Biochemist: What surface does our nanobody cover on this VOC domain-containing protein?

The target sequence is: MDWTLEVIVVPVSDLDRSKRFYEEQLGFKVDHDTTFSEDARVLQLTPPGSGCSIVMGKGIVKGEPGTLKGVQLVVSDLEKARAQLVERGVEVGEIVRMNEADGGSFIFFDDPDGNSWAVQEIKARATGGEWK

The starting nanobody is: QVQLVESGGGLVQAGGSLRLSCAASGFTSNSLLIAWYRQAPGKEREWVAAIDTEDGDIRYADSVKGRFTISRDNAKNTVYLQMNSLKPEDTAVYYCNVIDYRFIANPQEYWGQGTQVTVSA

Predicted complex (target, then binder):
Amino acid sequence: MDWTLEVIVVPVSDLDRSKRFYEEQLGFKVDHDTTFSEDARVLQLTPPGSGCSIVMGKGIVKGEPGTLKGVQLVVSDLEKARAQLVERGVEVGEIVRMNEADGGSFIFFDDPDGNSWAVQEIKARATGGEWK
Amino acid sequence: QVQLVESGGGLVQAGGSLRLSCAASGFTSNSLLIAWYRQAPGKEREWVAAIDTEDGDIRYADSVKGRFTISRDNAKNTVYLQMNSLKPEDTAVYYCNVIDYRFIANPQEYWGQGTQVTVSA
């Protein structure tokens, strides 16, 4: 029986600001943005090609804004991804490259609340490689 | 089956008291935001008070602070609204609302049918 991680909660303080960041600057797709009674709101976005989504909200989403650390995305072309993020106004660090034996390449950025993201390059993803 | 049933409404004179009940059955979650709303004729629905069952947080609209008290029966999923010092402006249909947020990506919202409160001058 396979298990899949489907949803990660991202704690934010200003949902409209975060929606603009994740949708417009990161290019995540808005799945739904629902307002309930008492100003409770749930916003779900999915990175392109991901089976896992992020959820943020107001009222019923718990957690102190900006405290999510260590979440990692994967792309097939980190140079291209970094260029797109910089073009869209994301403050992105330089590409960190591990030694040849390790082969890992990474960039890092924060969202507006200080939630931290890493992006790793796995070139096999462009050709449908299996997770290892 | 999830059900919300309000009771306790009626006619009362200004300065009087009423206690509303919302009996919530069929909920298996302890992650519920339970609220009272009211709607007077010709007006938009207005939030009154809420209790979060997960952390016990209680909140009131400014118009009812000090006069209304929300509480919960630990033995049952029943929420009460004690309404004291009632004013004619409190006249409305009072609704129980529950948001079940155990599955945060897909919260479920429920409404009761409402109970009439009428406060005469």

Structural biologist: It covers a largely hydrophobic patch, with the target's V7, F36, V42 and V55 on strands and I60, V61 and K62 in a loop. Every structure and binding outcome here is computed rather than measured. Numbering runs sequentially along each chain, without an antibody scheme.

Biochemist: In the binder's CDR3, I99 rests against target F36 and I60, and I104 against V55, I60 and V61. Would I99T+I104F improve on the parent sequence, our best so far?

Structural biologist: No, a large predicted setback, with no reliable binding position. Threonine may offer too little hydrophobic surface, or phenylalanine too much bulk.

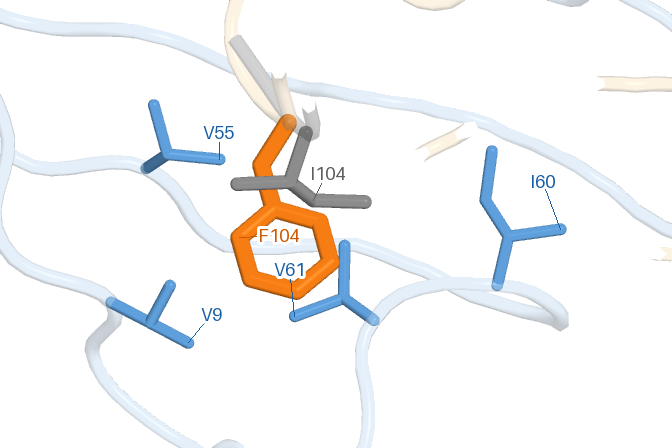
Close-up of I104F, with the old side chain gray, the new one orange, and target V9, V55, I60 and V61 blue. Only one of the repeated predictions is pictured each time, with dashes for its possible hydrogen bonds; only those that persist from model to model count as bonds in the text.

Biochemist: Binder D55, in CDR2, forms a salt bridge with target K62, and A105, in CDR3, touches target V7. Does D55I+A105P make a better or worse binder?

Structural biologist: A far worse one, as modelled, and its placement is uncertain. Isoleucine removes a charge, while proline may distort the loop backbone.

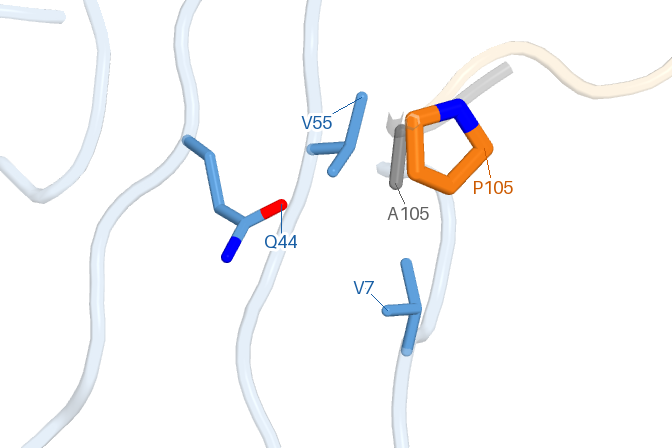
A105P beside target V7, Q44 and V55.

Biochemist: Good or bad for binding: I99E+A105Y, at positions touching target F36 and I60, and V7, respectively?

Structural biologist: Very bad, by prediction. No dependable complex emerges. A charge against hydrophobic residues could be costly, and tyrosine may not fit alanine's space.

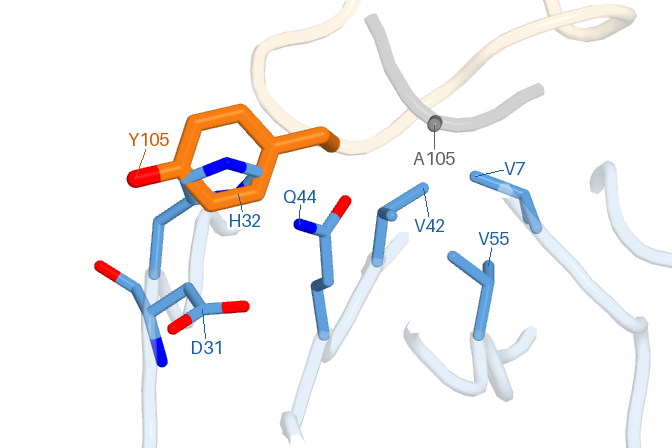
A105Y laid onto the earlier design's pose, near target V7, H32, V42 and Q44.

Biochemist: In CDR3, Y101 lies against target I60 and K62, and E109 against F36. Would switching to Y101R+E109D help?

Structural biologist: No, a major setback is expected, and the docking is unresolved. Arginine might repel the target's K62, and the shorter aspartate might not reach F36.

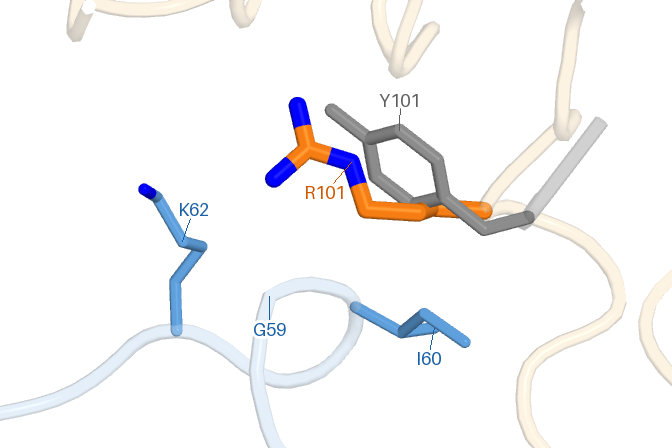
Y101R with target G59, I60 and K62.

Biochemist: Binder I58, in CDR2, has no consistent target contact, while E109 touches target F36. Is I58T+E109Q better or worse?

Structural biologist: A better predicted binder, so it becomes the parent sequence. T58 still makes no lasting contact, and Q109 keeps F36. Elsewhere, binder W47 gains target S37 and D39, and binder R59 hydrogen-bonds to the target's G59 backbone. Binder I104 loses I60 and V61, and A105 loses V7. The nanobody may settle differently, but the substituted residues' own contacts don't explain the gain.

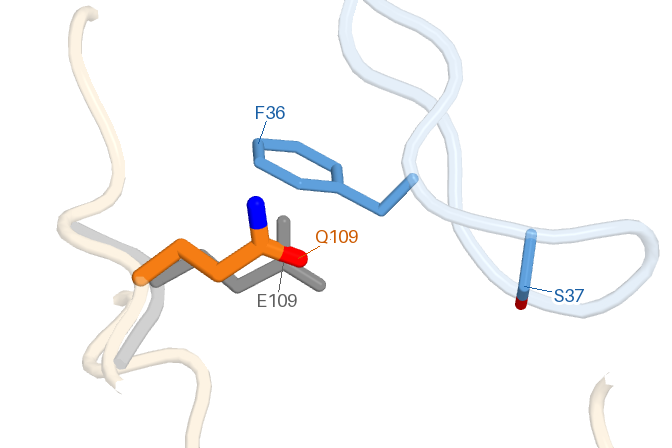
E109Q next to target F36 and S37.

Biochemist: Binder L33, in CDR1, touches target I60, and I99 touches F36 and I60. Is L33Y+I99L good or bad?

Structural biologist: Good, by prediction, and this candidate becomes the parent sequence. Y33 keeps I60, adds target A40 and hydrogen-bonds to D39, while L99 keeps both partners. Binder I104 regains target I60 and V61 but loses V9, Y101 loses K62, and P107 loses V42. Tyrosine's ring and hydroxyl plausibly suit this border between hydrophobic and acidic surface, though either substitution could contribute.

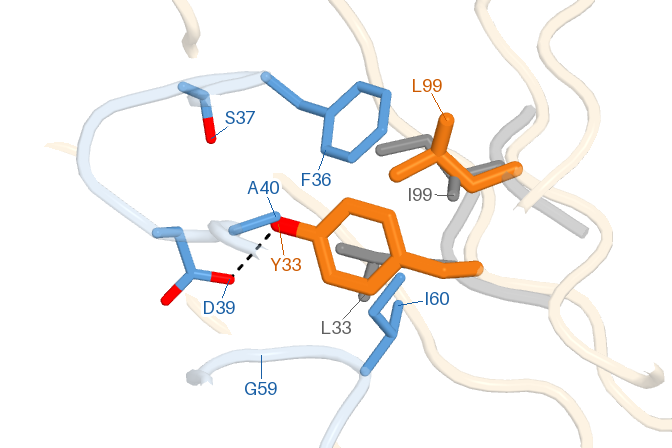
L33Y+I99L against target F36, D39, A40 and I60.

Biochemist: In CDR2, A50 just grazes target D39, and D55 pairs with K62. Would A50W+D55L improve on the new parent sequence?

Structural biologist: No, it is a large computed setback, without a convincing bound arrangement. Tryptophan may crowd the interface, and leucine cannot form the salt bridge.

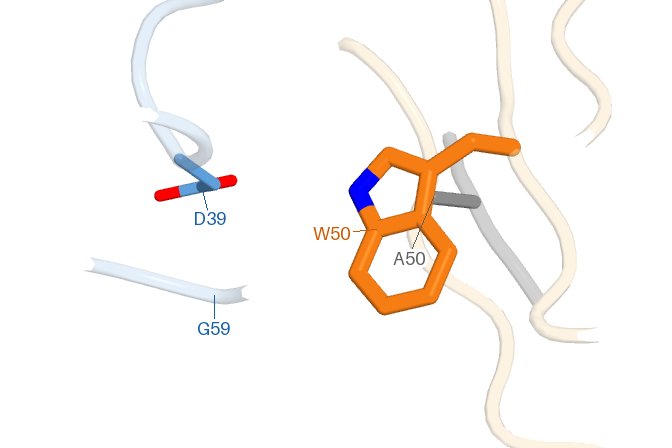
A50W near target D39 and G59.

Biochemist: Binder R59, also in CDR2, lies against target D39, forms a salt bridge with it and bonds to G59's backbone, although positive K62 is close. With A50 also skimming D39, is A50V+R59N better or worse?

Structural biologist: Far worse in the prediction, which cannot place it reliably. Asparagine lacks arginine's reach and charge, which probably matters, and valine may add crowding.

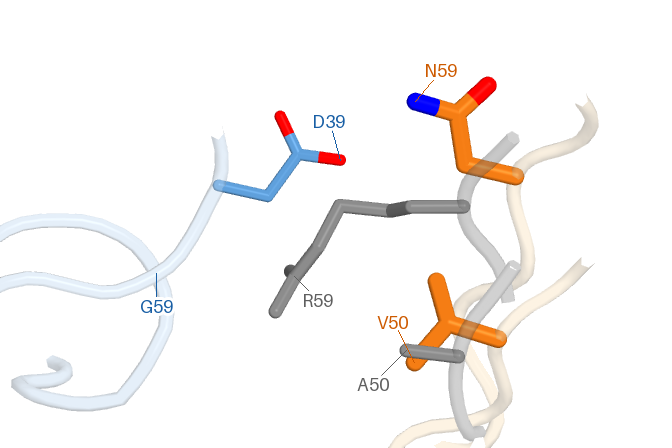
A50V+R59N with target D39 and G59.

Biochemist: R59K+Y101I replaces that arginine and the binder tyrosine touching target I60. Good or bad?

Structural biologist: Bad for predicted binding. K59 still touches target D39, but the salt bridge and backbone bond disappear. I101 keeps I60, while binder P107 trades I60 for V42. Positive charge alone may not replace arginine's branched hydrogen-bonding group, though the lost tyrosine could also count.

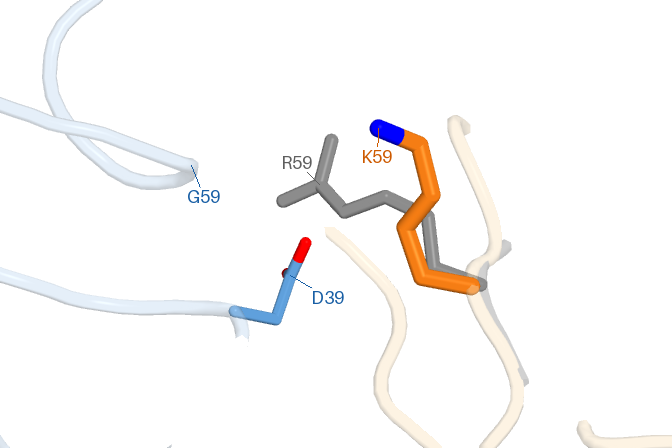
R59K beside target D39 and G59.

Biochemist: Would D55F+R59E, replacing the binder's salt-bridge partners for target K62 and D39, be an improvement?

Structural biologist: No, a severe modelled setback. F55 rests against K62, which now pairs with binder D57, and binder I104 loses target I60. E59 lies against the similarly negative D39, without the backbone bond. Repulsion is a likely contributor.

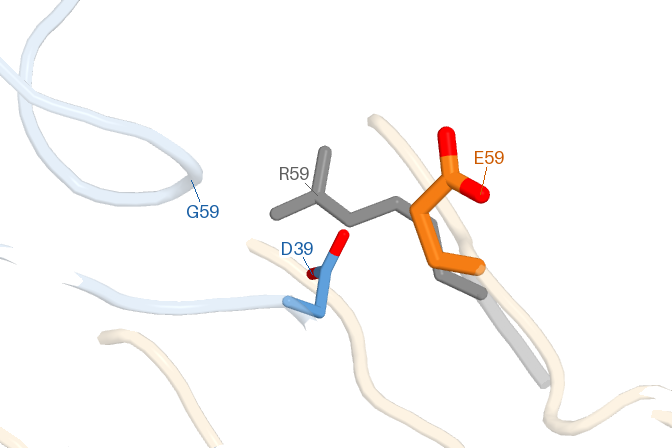
R59E near target D39 and G59.

Biochemist: In CDR3, I104 covers target V55, I60 and V61, and P107 meets F36 and I60. Better or worse with I104L+P107Q?

Structural biologist: Much worse, as computed, with no trustworthy placement. The loop may need isoleucine's shape, proline's rigidity or both.

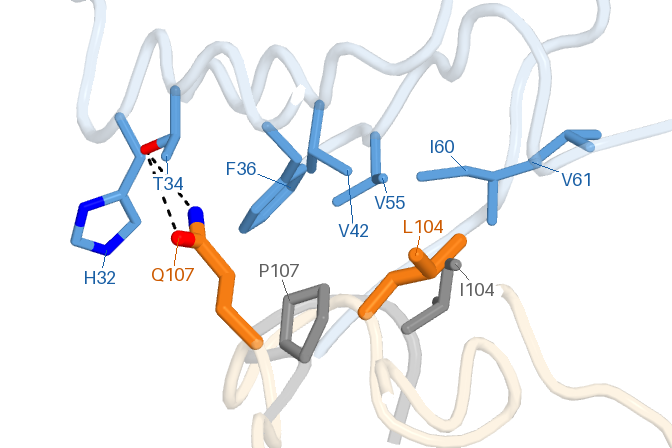
I104L+P107Q among target F36, V42, V55, I60 and V61.

Biochemist: Binder R59 holds target D39 and G59, and L99 sits on F36 and I60. Good or bad: R59E+L99V?

Structural biologist: Predicted to be very bad, and the contacts cannot be read with confidence. Glutamate could repel D39, while valine may be too short for its hydrophobic neighbours.

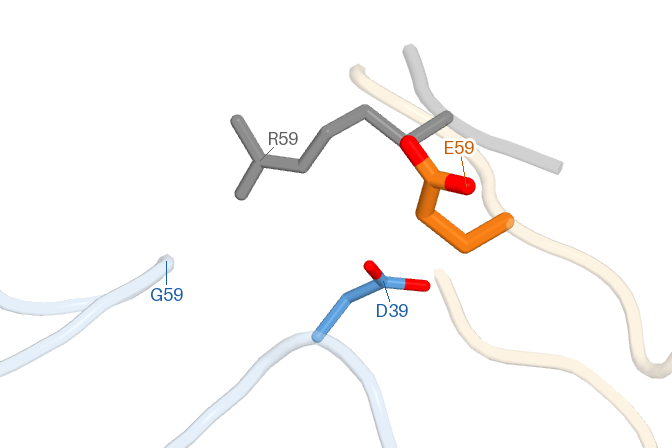
R59E alongside target D39 and G59.

Biochemist: Binder D52, in CDR2, also pairs with target K62. Would D52F+I104Y, changing that and the contact with target V55, I60 and V61, improve things?

Structural biologist: No, a large setback is predicted, with no clear binding mode. The rings may be too bulky for these sites, and a complementary charge is gone.

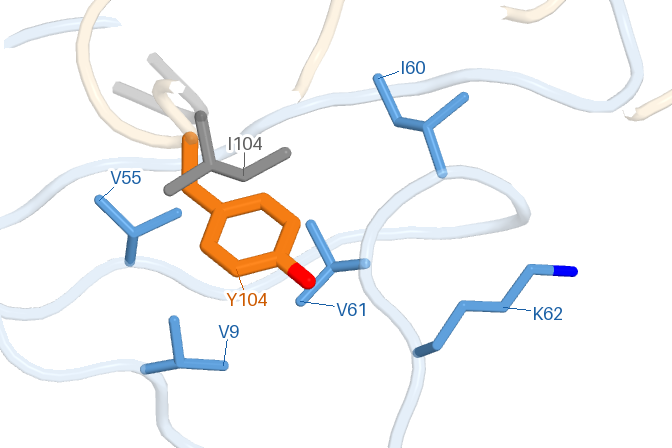
I104Y with target V9, V55, I60, V61 and K62.

Biochemist: D55N+R59T puts neutral polar groups where the binder pairs with target K62 and D39. Better or worse?

Structural biologist: A worse binder in the model. N55 only brushes K62. T59 touches and hydrogen-bonds to D39, but lacks the salt bridge and the bond to target G59. Binder Y33 gains a hydrogen bond to target S37, binder Y37 loses its packing there, and Y101 regains K62. The new bonds apparently don't make up for the losses.

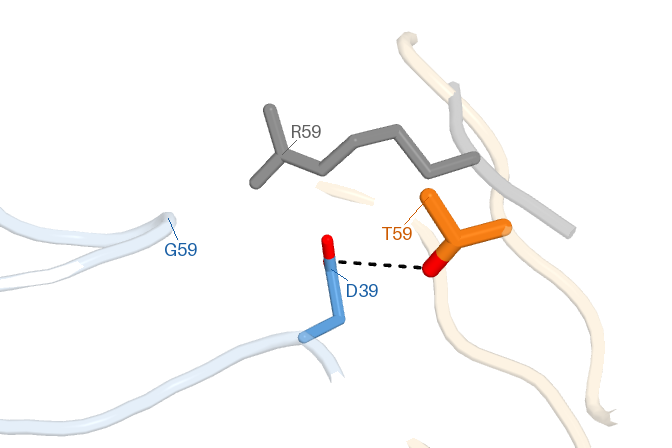
R59T next to target D39 and G59.

Biochemist: Binder Y33 bonds to target D39 and touches A40 and I60, while D55 pairs with K62. Is Y33H+D55Q good or bad?

Structural biologist: Neither: predicted binding is comparable, and the parent sequence stays. H33 keeps those contacts and adds target G59, while Q55 touches target V61 and bonds to its backbone. Both salt bridges to K62 go, but binder Y101 touches it and R102's backbone bonds to it. Binder P107 gains target V42, I104 loses V61, and Q109 loses F36. Those salt bridges seem replaceable when other contacts compensate.

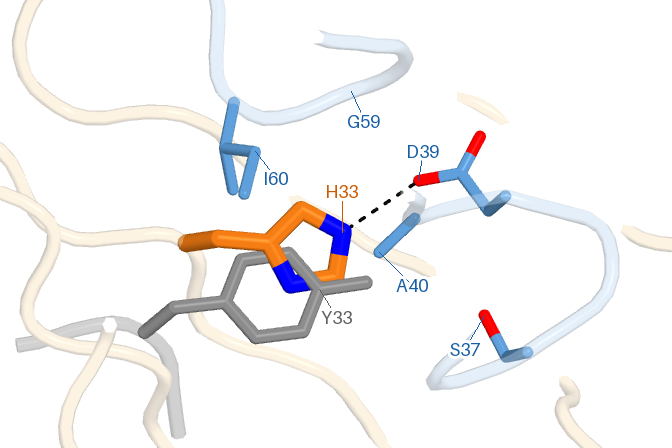
Y33H amid target S37, D39, A40, G59 and I60.

Biochemist: Binder L99 and I104 together cover target F36, V55, I60 and V61. Would L99N+I104L be an improvement?

Structural biologist: No, a major predicted setback, leaving the complex ill-defined. Asparagine is probably too polar here, and leucine's different branching may fit poorly.

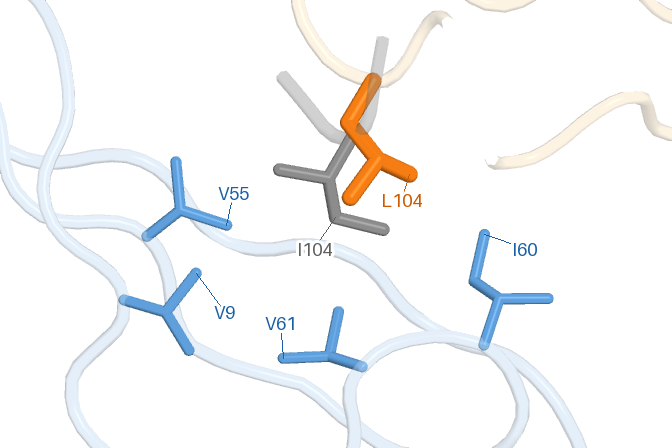
I104L laid onto the earlier design's pose, with target V9, V55, I60 and V61.

Biochemist: Binder L99 touches target F36 and shares I60 with Y101. Does L99M+Y101F make a better or worse binder?

Structural biologist: Far worse, by prediction, with no credible docking. The contacts don't explain such a drop from conservative substitutions.

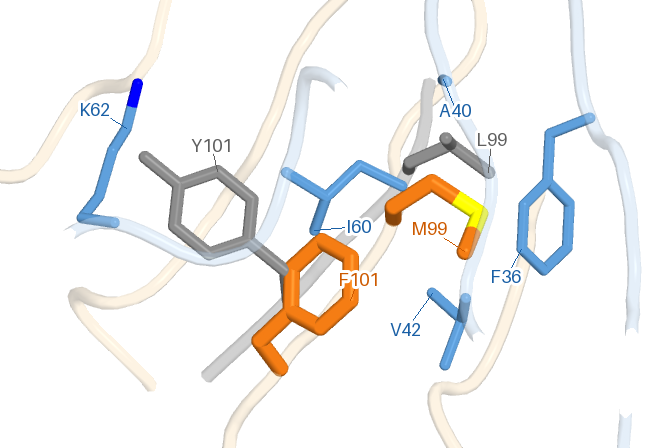
L99M+Y101F near target F36, A40, V42, I60 and K62.

Biochemist: Which candidate is best overall?

Structural biologist: The one carrying L33Y+I58T+I99L+E109Q. It is predicted to bind far better than the start, with moderate confidence in its interface.

Its sequence is: QVQLVESGGGLVQAGGSLRLSCAASGFTSNSLYIAWYRQAPGKEREWVAAIDTEDGDTRYADSVKGRFTISRDNAKNTVYLQMNSLKPEDTAVYYCNVLDYRFIANPQQYWGQGTQVTVSA

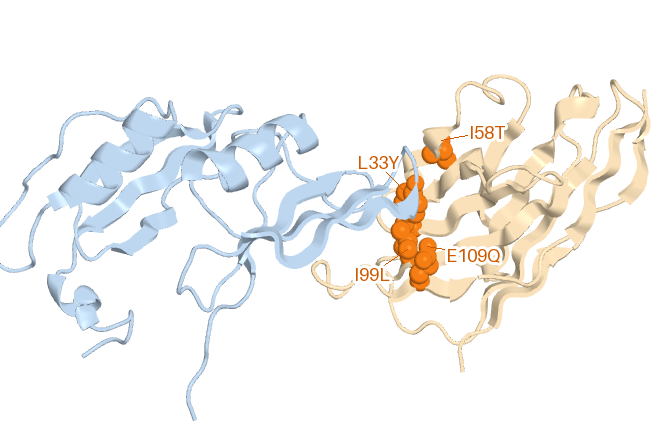
The whole final complex, with the target pale blue, the binder pale orange and side chains that differ from the start as orange spheres.

Biochemist: What does this target want from a binder?

Structural biologist: The predictions favor closely fitted hydrophobic side chains over the target's F36, V55, I60 and V61, supplied by binder L99, Y101, I104 and P107. Beside them, the binder's small A105 meets target V7, and neutral Q109 meets F36.

Around the target's D39, they favor a hydrogen-bonding ring at binder position 33 and arginine at 59, which also reaches the target's G59 backbone. The framework aromatics Y37 and W47 cover target S37. Binder D52 and D55 complement target K62, although other polar contacts may stand in.

They disfavor shorter or polar residues at binder position 99, aromatics or even leucine at 104, larger residues at 50 or 105, hydrophobic ones at 55, and replacing R59, particularly with an acid. Every candidate changes two positions together, so each single-position preference remains an inference.